# Nanobody variants against a Magnetococcales Hpt domain

The surface covered by the nanobody was a largely helical face of an Hpt domain-containing protein from Magnetococcales. It combined aliphatic side chains and a histidine with several charged residues, and extended to a short strand and the N-terminal loop. All structures and binding effects described here were computed, and none was measured.

Target sequence: MTEEADTLQVHIDQELAEIIPSYLENRHKDILRLTDLLAKRDFETMRVLGHRMKGSGAGYGLEEVSHIGAAMEQAARNQQPEILSTLIQDLVRYLERLEIVYT

Starting nanobody: QVQLVESGGGLVQAGDSLRLSCAASGRTSDFIYMGWFRQAPGKERERVASIYLLANLPDYADSVKGRFTISRDNAKRTLYLQMNTLKPEDTAVYYCAAKDRYRSYYWGQGTQVTVSS

This is the structural model for those sequences.
């Protein structure tokens, strides 16, 4: 019965309940792709993925995804691999902590 | 059904090393994260280290970076925590945890680690 205090509760409109799981699964796929792209130093493709995340997160109530996407787009444009590595970890950590409460 | 069983805790001196093990059984193929958490008396449970399994990305709390190493034996479905240069501040009950793709958490029973000065 020891619930972890390290969770981030996000309240999302019940109308989105059917699509949020799929949206989150695609973010895990993005992490896989971004990790591979960083190893290959393919910053342009990382920029494009960052741009897509920037544009979508807030619309689902997942504002942190949009913030990470924006930062990733900028870091990729500037070819900053250490910052990109940190941002991938930020996304991993965000998804780990995320707890959805539908309202 | 999923079970996580920790072992390897004990009483050691400051500066010593310990290696914790976590054996996972049951339906484990859906795990996305595995990790180690700890809870000291009077404190909230805190993340020590975790692995994002899909991309094999470890992450560590600042307090243990450089001293602890998380690893996994995929064939045996065992998670490890190598704890070097132990300090009295590391004294806690250590828990193995996993989170699956359905956002369910699973916790082991915990193993006590006590580091005397």
């Amino acid at each position: 019965m020891t619930e972890e205090a390290d969770t981030l509760q996000v309240h999302i409109d019940q109308e989105l309940a059917e699509i949020i799981p799929s949206y989150l699964e695609n973010r895990h796929k993005d992490i896989l792709r971004l990790t591979d792209l960083l190893a290959k130093r393919d910053f342009e493709t990382m920029r494009v993925l960052g741009h897509r995340m920037k544009g979508s997160g807030a619309g689902y109530g997942l504002e942190e995804v949009s913030h990470i996407g924006a930062a990733m787009e900028q870091a990729a444009r500037n070819q900053q691999p250490e910052i990109l590595s940190t941002l991938i970890q930020d996304l991993v950590r965000y998804l780990e902590r995320l707890e959805i409460v539908y309202t | 059904q999923v079970q996580l069983v920790e072992s390897g805790g004990g009483l050691v001196q400051a500066g010593d090393s310990l290696r914790l093990s976590c054996a996972a059984s049951g339906r484990t193929s859906d795990f996305i994260y595995m990790g180690w958490f700890r809870q000291a008396p009077g404190k909230e449970r805190e993340r020590v280290a975790s692995i994002y399994l899909l991309a094999n990305l470890p992450d560590y709390a600042d307090s243990v970076k450089g001293r602890f190493t998380i690893s996994r034996d995929n064939a045996k479905r065992t998670l490890y925590l190598q704890m070097n240069t132990l300090k009295p501040e590391d004294t806690a009950v250590y828990y193995c945890a996993a989170k699956d793709r359905y956002r369910s958490y699973y916790w082991g029973q915990g193993t006590q680690v006590t580091v005397s000065s």

Residues are numbered sequentially along each chain, without an antibody numbering scheme. Every mutation was in the binder, and each variant was built on and compared with the working design, the best one up to that point.

## 1. Tyr105→Arg

With Tyr105→Arg in CDR3, the complex was predicted to form much more readily. The tyrosine had only grazed target Glu96. The arginine hydrogen-bonded to that residue's backbone and made a salt bridge with target Glu99, while binder Arg47 gained a salt bridge with Glu96. A long, positive side chain probably suited this acidic stretch. The variant became the working design.

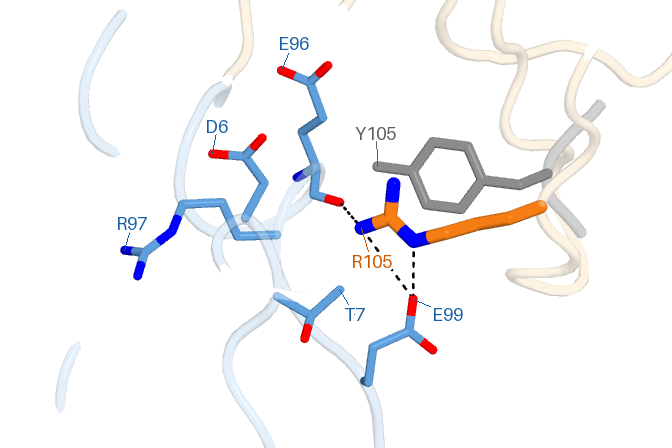
Tyr105→Arg beside target Glu96, Arg97 and Glu99, with the old side chain gray, the new one orange and target residues blue. Throughout, dashed lines are the polar contacts of just the one model drawn; the description keeps to bonds found in a majority of the models.

## 2. Asp59→Lys and Arg101→Lys

Combining Asp59→Lys in CDR2 with Arg101→Lys in CDR3 gave a binder that fell far short of the working design in the predictions. Reversing the charge at 59 replaced a salt bridge to target Arg93 with a hydrogen bond to target Gln89. Lys101 stayed positive but lost the arginine's salt bridge to target Glu25 and found no stable partner. Either loss could have mattered.

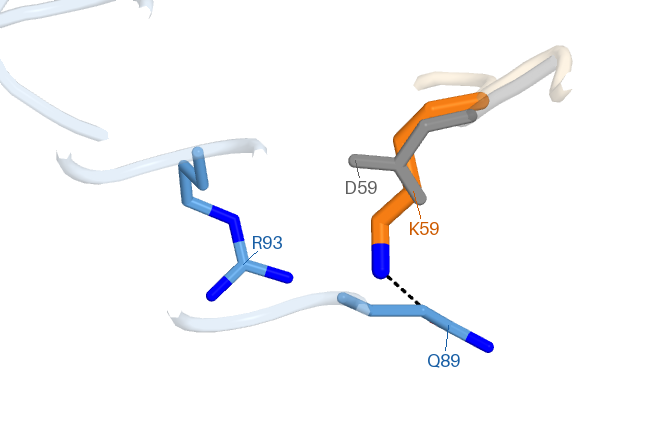
Asp59→Lys with target Gln89 and Arg93.

## 3. Tyr33→Asp and Tyr52→Gly

Adding Tyr33→Asp in CDR1 and Tyr52→Gly in CDR2 was expected to make binding much weaker. Tyr33 had rested against target His28, Val92, Leu95 and Glu96, hydrogen-bonding to the backbone of Val92 and Glu96. Tyr52 had covered target His28, Ile31 and Val92, with a hydrogen bond to the histidine. The variant could not be placed reliably, plausibly because so much central packing surface was gone.

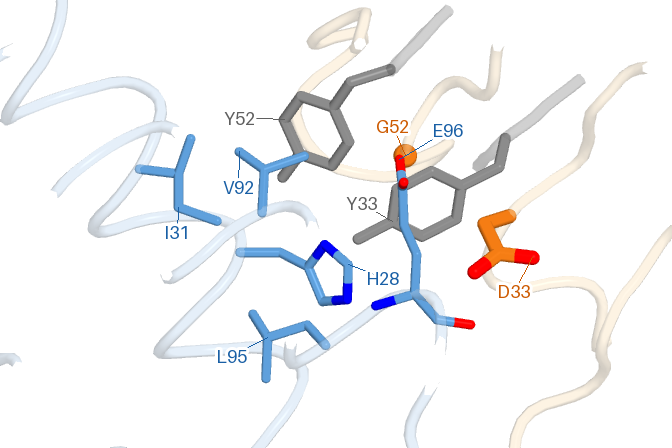
Tyr33→Asp and Tyr52→Gly with target His28, Ile31, Val92, Leu95 and Glu96.

## 4. Tyr52→Asp

Carrying Tyr52→Asp alone, the binder was modelled as attaching far less firmly. The aspartate still touched and hydrogen-bonded to target His28 but no longer reached Ile31 or Val92. Preserving the polar contact was therefore not enough, which suggested that the ring's coverage of these hydrophobic residues mattered.

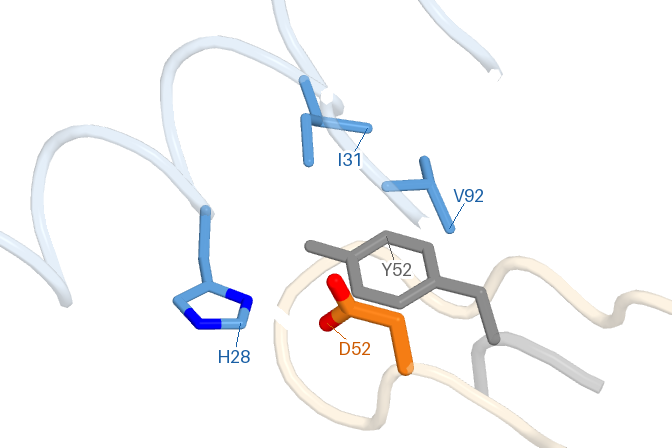
Tyr52→Asp with target His28, Ile31 and Val92.

## 5. Ile32→Ala and Arg101→Val

After Ile32→Ala in CDR1 and Arg101→Val in CDR3, the computed complex formed more readily. Binder position 32 only brushed target His28, before and after. Val101 gave up the salt bridge to target Glu25 but packed against Glu25 and His28, and its backbone hydrogen-bonded to that of Glu25. Binder Tyr102 also settled onto target Pro21.

A closer fit of CDR3 may have outweighed lost charge pairs, including those of binder Arg47 and Asp59, although the mutations were not tested separately. Both entered the working design.

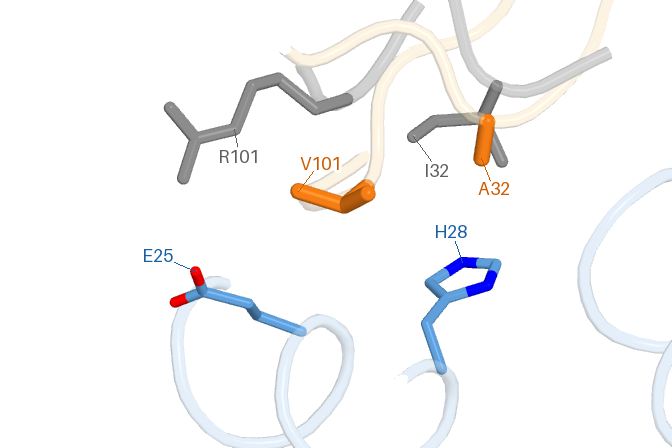
Arg101→Val and Ile32→Ala with target Glu25 and His28.

## 6. Ala32→Pro and Tyr102→Trp

The variant with Ala32→Pro in CDR1 and Tyr102→Trp in CDR3 was predicted to underperform the working design by a wide margin. Pro32 gained packing against target His28, while Trp102 kept the tyrosine's contact with target Pro21 but lost Glu25. Binder Lys99 also lost hydrogen bonds to the backbone of target Leu95 and Glu96. The rigid proline or the larger ring may have disturbed how the loops sat.

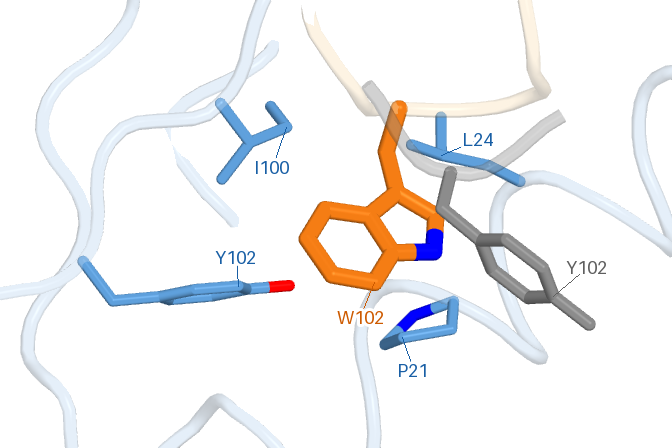
Tyr102→Trp near target Pro21, Leu24, Ile100 and Tyr102, with the old binder overlaid on the new pose.

## 7. Tyr52→Ile and Arg105→Lys

Introducing Tyr52→Ile and Arg105→Lys weakened predicted binding greatly. No dependable binding arrangement emerged, so the new contacts were unknown. Isoleucine could not supply the tyrosine's hydrogen bond to target His28, and lysine lacked the broad guanidinium group with which arginine could span target Glu96 and Glu99. Either might have been responsible.

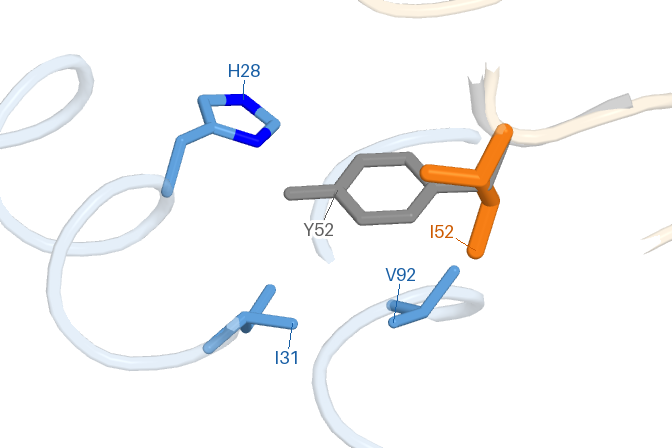
Tyr52→Ile with target His28, Ile31 and Val92, the variant superimposed on the earlier design's pose.

## 8. Tyr33→Val and Arg103→Glu

With Tyr33→Val and, in CDR3, Arg103→Glu, the binder was expected to hold the target much less firmly. Of the tyrosine's contacts, valine retained only packing against target Glu96. Arg103 had by this stage lain against target Ile100 and Tyr102, hydrogen-bonding to the latter, whereas Glu103 touched target Leu24. The binder shifted, perhaps because valine was too short to fill the tyrosine's place, though the charge reversal could also have contributed.

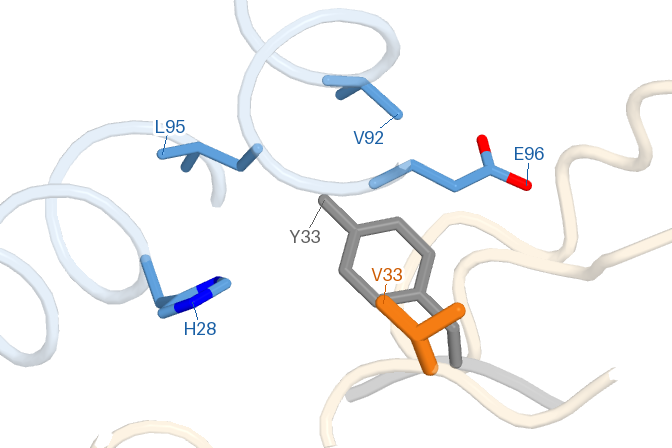
Tyr33→Val with target His28, Val92, Leu95 and Glu96.

## 9. Tyr52→Asp and Tyr102→Leu

Given Tyr52→Asp and Tyr102→Leu, the complex was predicted to form far less readily. Asp52 again held target His28 while losing Ile31 and Val92, and Leu102 touched target Pro21 but not Glu25. The binder moved, and its Tyr33 lost its hydrogen bonds to the target backbone. Since Asp52 had been unfavorable alone, the leucine's own effect remained unclear.

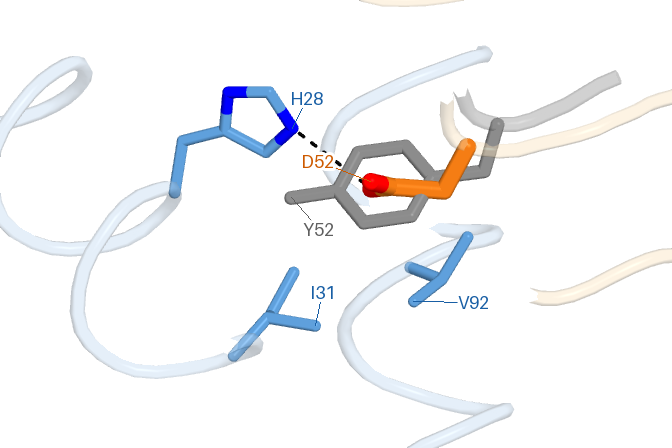
Tyr52→Asp with target His28, Ile31 and Val92.

## 10. Leu54→Trp and Val101→Phe

Pairing Leu54→Trp in CDR2 with Val101→Phe left the binder well behind the working design in the modelling. Trp54 added target Glu25 and Lys29 to the leucine's contacts with His28 and Leu32, and Phe101 reached target Pro21. However, the backbone pairing between position 101 and target Glu25 disappeared, as did binder Tyr102's packing there. The large rings may have crowded this stretch of helix despite touching more of it.

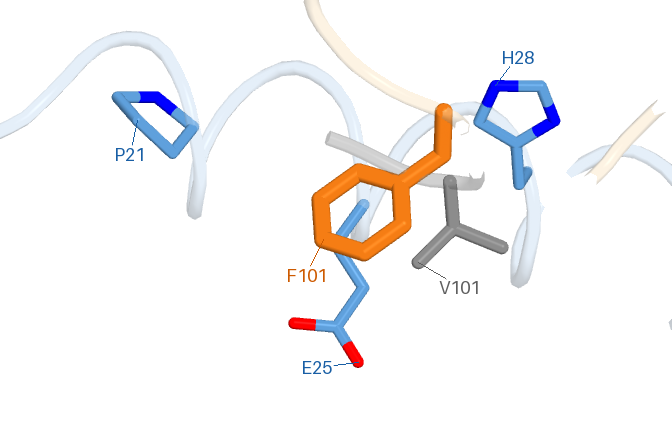
Val101→Phe with target Pro21, Glu25 and His28.

## 11. Tyr33→Trp and Ala55→Phe

Adding Tyr33→Trp and, in CDR2, Ala55→Phe was expected to loosen binding greatly. Trp33 covered the same target residues as tyrosine but lacked its hydrogen bonds to the Val92 and Glu96 backbone. Phe55 lay against target Ile31 and Leu32, where alanine had scarcely reached Leu32. Binder Arg47 lost hold of target Asp6 and Arg93. The extra hydrophobic contact apparently did not make up for these losses.

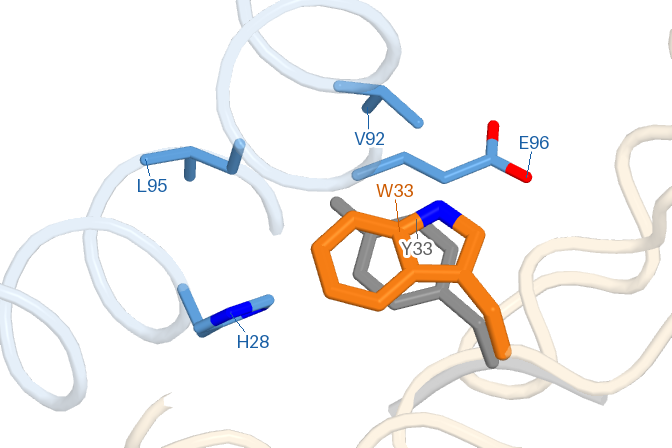
Tyr33→Trp with target His28, Val92, Leu95 and Glu96.

## 12. Ser50→Gly and Ala55→Leu

Carrying Ser50→Gly and Ala55→Leu, both in CDR2, the binder was predicted to attach much less firmly. Glycine removed the hydroxyl that had hydrogen-bonded to target Glu96 and may have made the backbone more flexible. Leucine added bulk near target Leu32. The variant had no reliable placement, so contacts could not show which change was responsible.

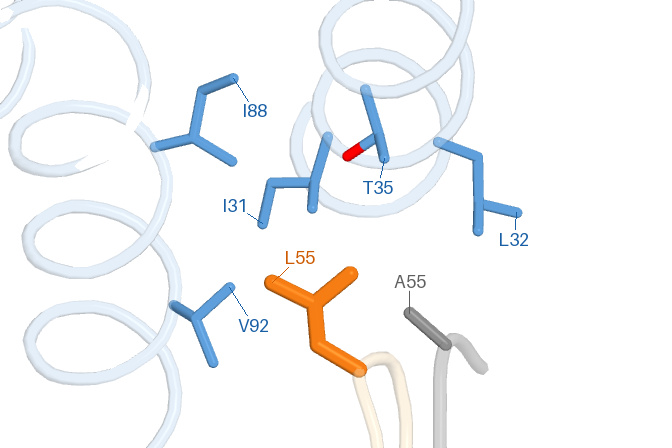
Ala55→Leu near target Ile31, Leu32, Thr35, Ile88 and Val92.

## 13. Tyr33→His and Arg103→Gly

With Tyr33→His and Arg103→Gly, the modelled complex formed about as readily as before. His33 kept a hydrogen bond to the backbone of target Val92 and packed against Leu95 and Glu96, so a polar ring seemed able to do part of the tyrosine's job. Gly103 gave up target Ile100 and Tyr102 and only skimmed Leu24. The mutations may each have been tolerated or may have offset one another. The working design was unchanged.

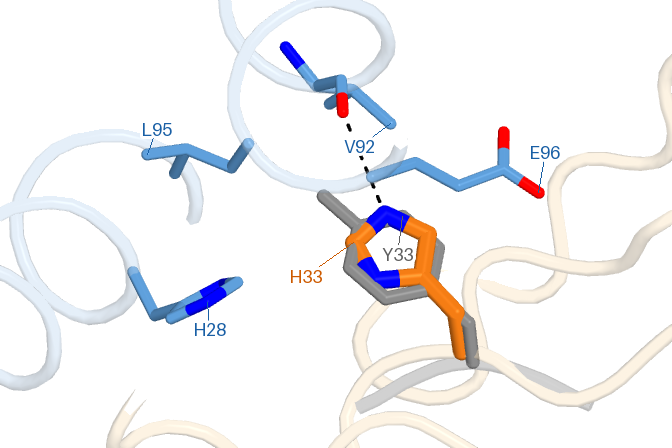
Tyr33→His with target His28, Val92, Leu95 and Glu96.

## 14. Ser50→Gln and Tyr52→Leu

The variant bearing Ser50→Gln and Tyr52→Leu was computed to perform far worse than the working design. Gln50 touched target Glu96 without the serine's hydrogen bond. Leu52 kept target Ile31 and Val92 but lost His28, the reverse of what aspartate had done. The binder shifted, and new salt bridges from its Arg47 to target Asp6 and Glu96 apparently did not compensate.

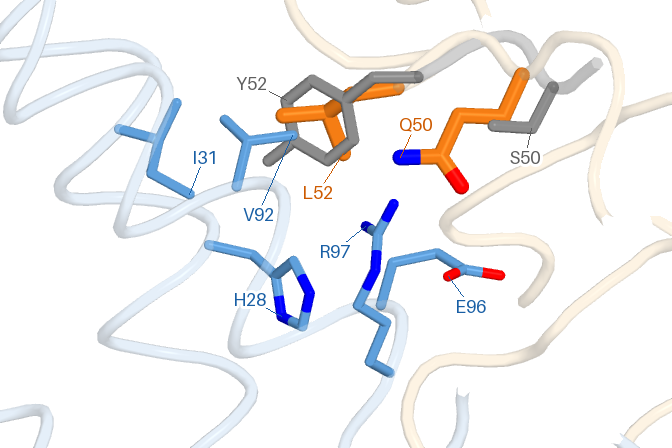
Tyr52→Leu and Ser50→Gln with target His28, Ile31, Val92, Glu96 and Arg97.

## 15. Tyr52→Gln

Tyr52→Gln on its own made predicted binding much weaker. Glutamine touched only target Ile31, losing His28 and Val92, and the binder changed position. Together with the other substitutions here, this suggested that the site needed both the tyrosine's broad hydrophobic face and its hydrogen bond.

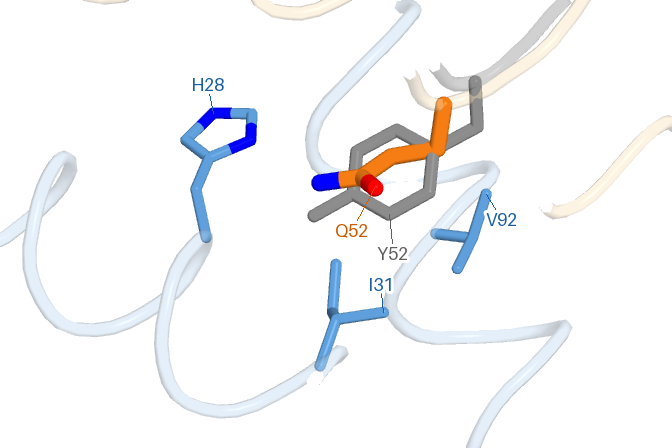
Tyr52→Gln with target His28, Ile31 and Val92.

## 16. Tyr33→Leu and Arg103→Tyr

With Tyr33→Leu and Arg103→Tyr, the binder was expected to grip the target far less firmly. Its position on the target was too uncertain for contacts to be assigned. Leucine had no polar group to offer the target's Val92 and Glu96 backbone, a plausible cost, but the new ring at binder position 103 could also have interfered.

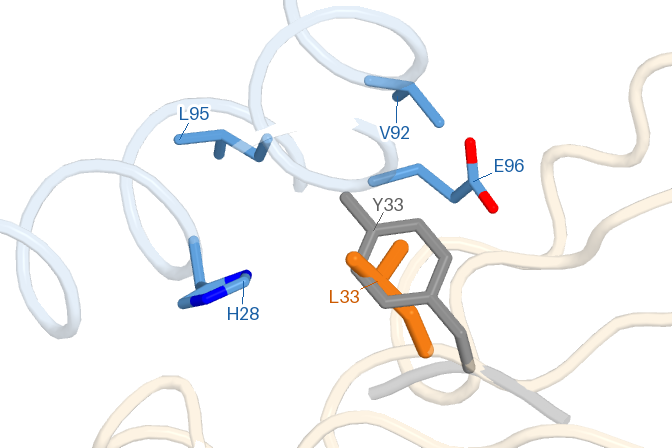
Tyr33→Leu with target His28, Val92, Leu95 and Glu96.

## 17. Arg105→His

After Arg105→His, the complex was predicted to form much less readily. Histidine hydrogen-bonded to target Glu99 but lost the salt bridge there and the bond to the Glu96 backbone. The binder moved, bringing its Arg47 near target Arg97 and its Asp59 near target Glu96, each a like-charge pairing. Being shorter and mostly neutral, histidine probably could not anchor this edge as arginine had.

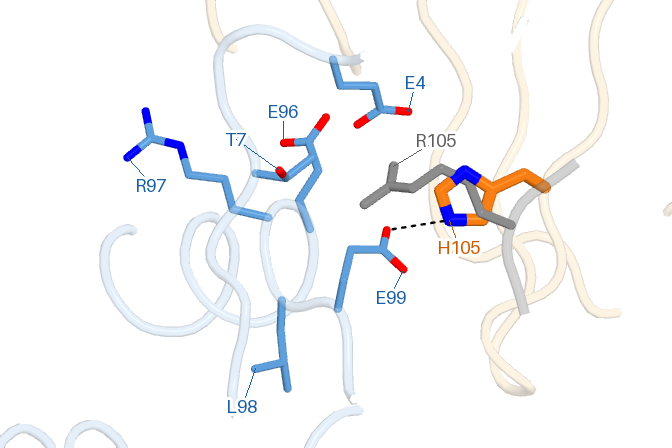
Arg105→His near target Glu96, Arg97, Leu98 and Glu99.

## 18. Tyr33→Phe and Tyr102→Ile

Tyr33→Phe with Tyr102→Ile put the binder far below the working design in predicted performance. Phe33 preserved the ring's packing but, without the hydroxyl, made no hydrogen bonds to the target backbone. Ile102 kept target Pro21 and lost Glu25, and the neighboring binder Val101 lost its backbone pairing with Glu25. The missing hydroxyl and the loosened CDR3 were both plausible causes.

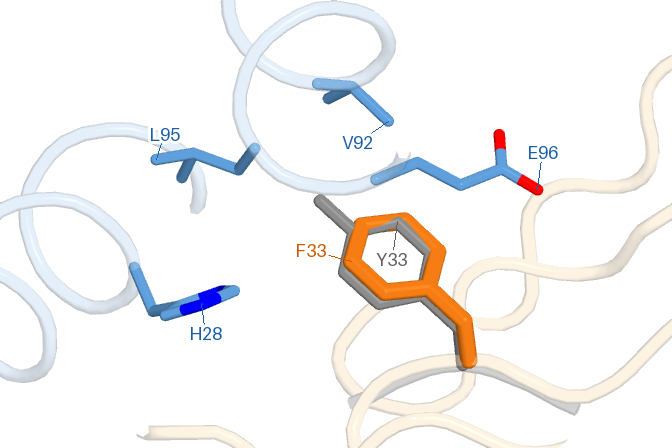
Tyr33→Phe with target His28, Val92, Leu95 and Glu96.

## 19. Ala55→Leu and Arg103→Gly

Adding Ala55→Leu and Arg103→Gly was expected to make binding tighter. Leu55 packed against target Leu32 and Thr35, extending the nonpolar contact along the helix. Gly103 again gave up target Ile100 and Tyr102, and binder Asp59 recovered its salt bridge with target Arg93. Neither mutation was tested alone, but the result suggested that Ser50→Gly had been the main liability in variant 12. Both mutations were kept.

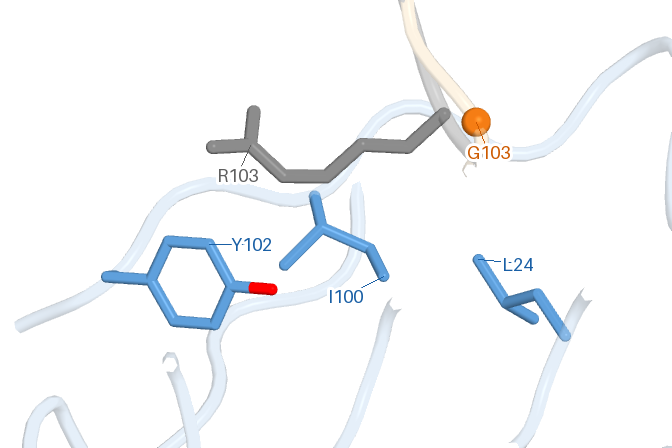
Arg103→Gly with target Leu24, Ile100 and Tyr102.

## The final design

Variant 19 was the best overall. It carried Ile32→Ala, Ala55→Leu, Arg101→Val, Arg103→Gly and Tyr105→Arg, had a confidently modelled interface, and was predicted to bind far better than the starting nanobody.

Final sequence: QVQLVESGGGLVQAGDSLRLSCAASGRTSDFAYMGWFRQAPGKERERVASIYLLLNLPDYADSVKGRFTISRDNAKRTLYLQMNTLKPEDTAVYYCAAKDVYGSRYWGQGTQVTVSS

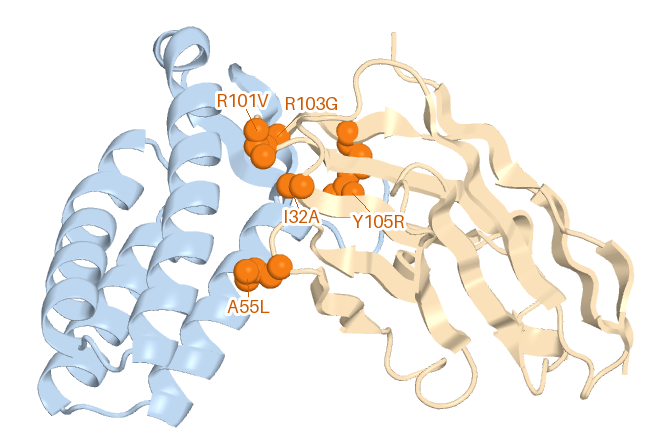
The whole final complex, with the target pale blue, the binder pale orange and side chains that differ from the start shown as orange spheres.

## What this target wants from a binder

At the center, the predictions favored tyrosine at binder position 52, covering target Ile31 and Val92 while hydrogen-bonding to His28. Position 33 appeared to need a ring that could both pack against target Leu95 and Glu96 and hydrogen-bond to the nearby backbone. Tyrosine did this, and histidine was tolerated alongside Gly103.

Along the target's acidic edge, the predictions favored arginine at binder position 105, pairing with Glu99 and reaching the Glu96 backbone. Binder Ser50 and Lys99 added hydrogen bonds in this region, and Asp59 complemented target Arg93.

On the helix running from target Pro21 to Thr35, the favored designs placed moderate aliphatic side chains at binder positions 54, 55 and 101 and kept tyrosine at 102. Binder positions 32 and 103 could be small.

The predictions argued most directly against aspartate or glutamine at binder position 52 and histidine at 105. Paired mutations also cautioned against losing the backbone hydrogen bonds at 33, replacing Ser50 or Tyr102, reversing the charge at 59, and putting bulky rings at 54, 55 or 101.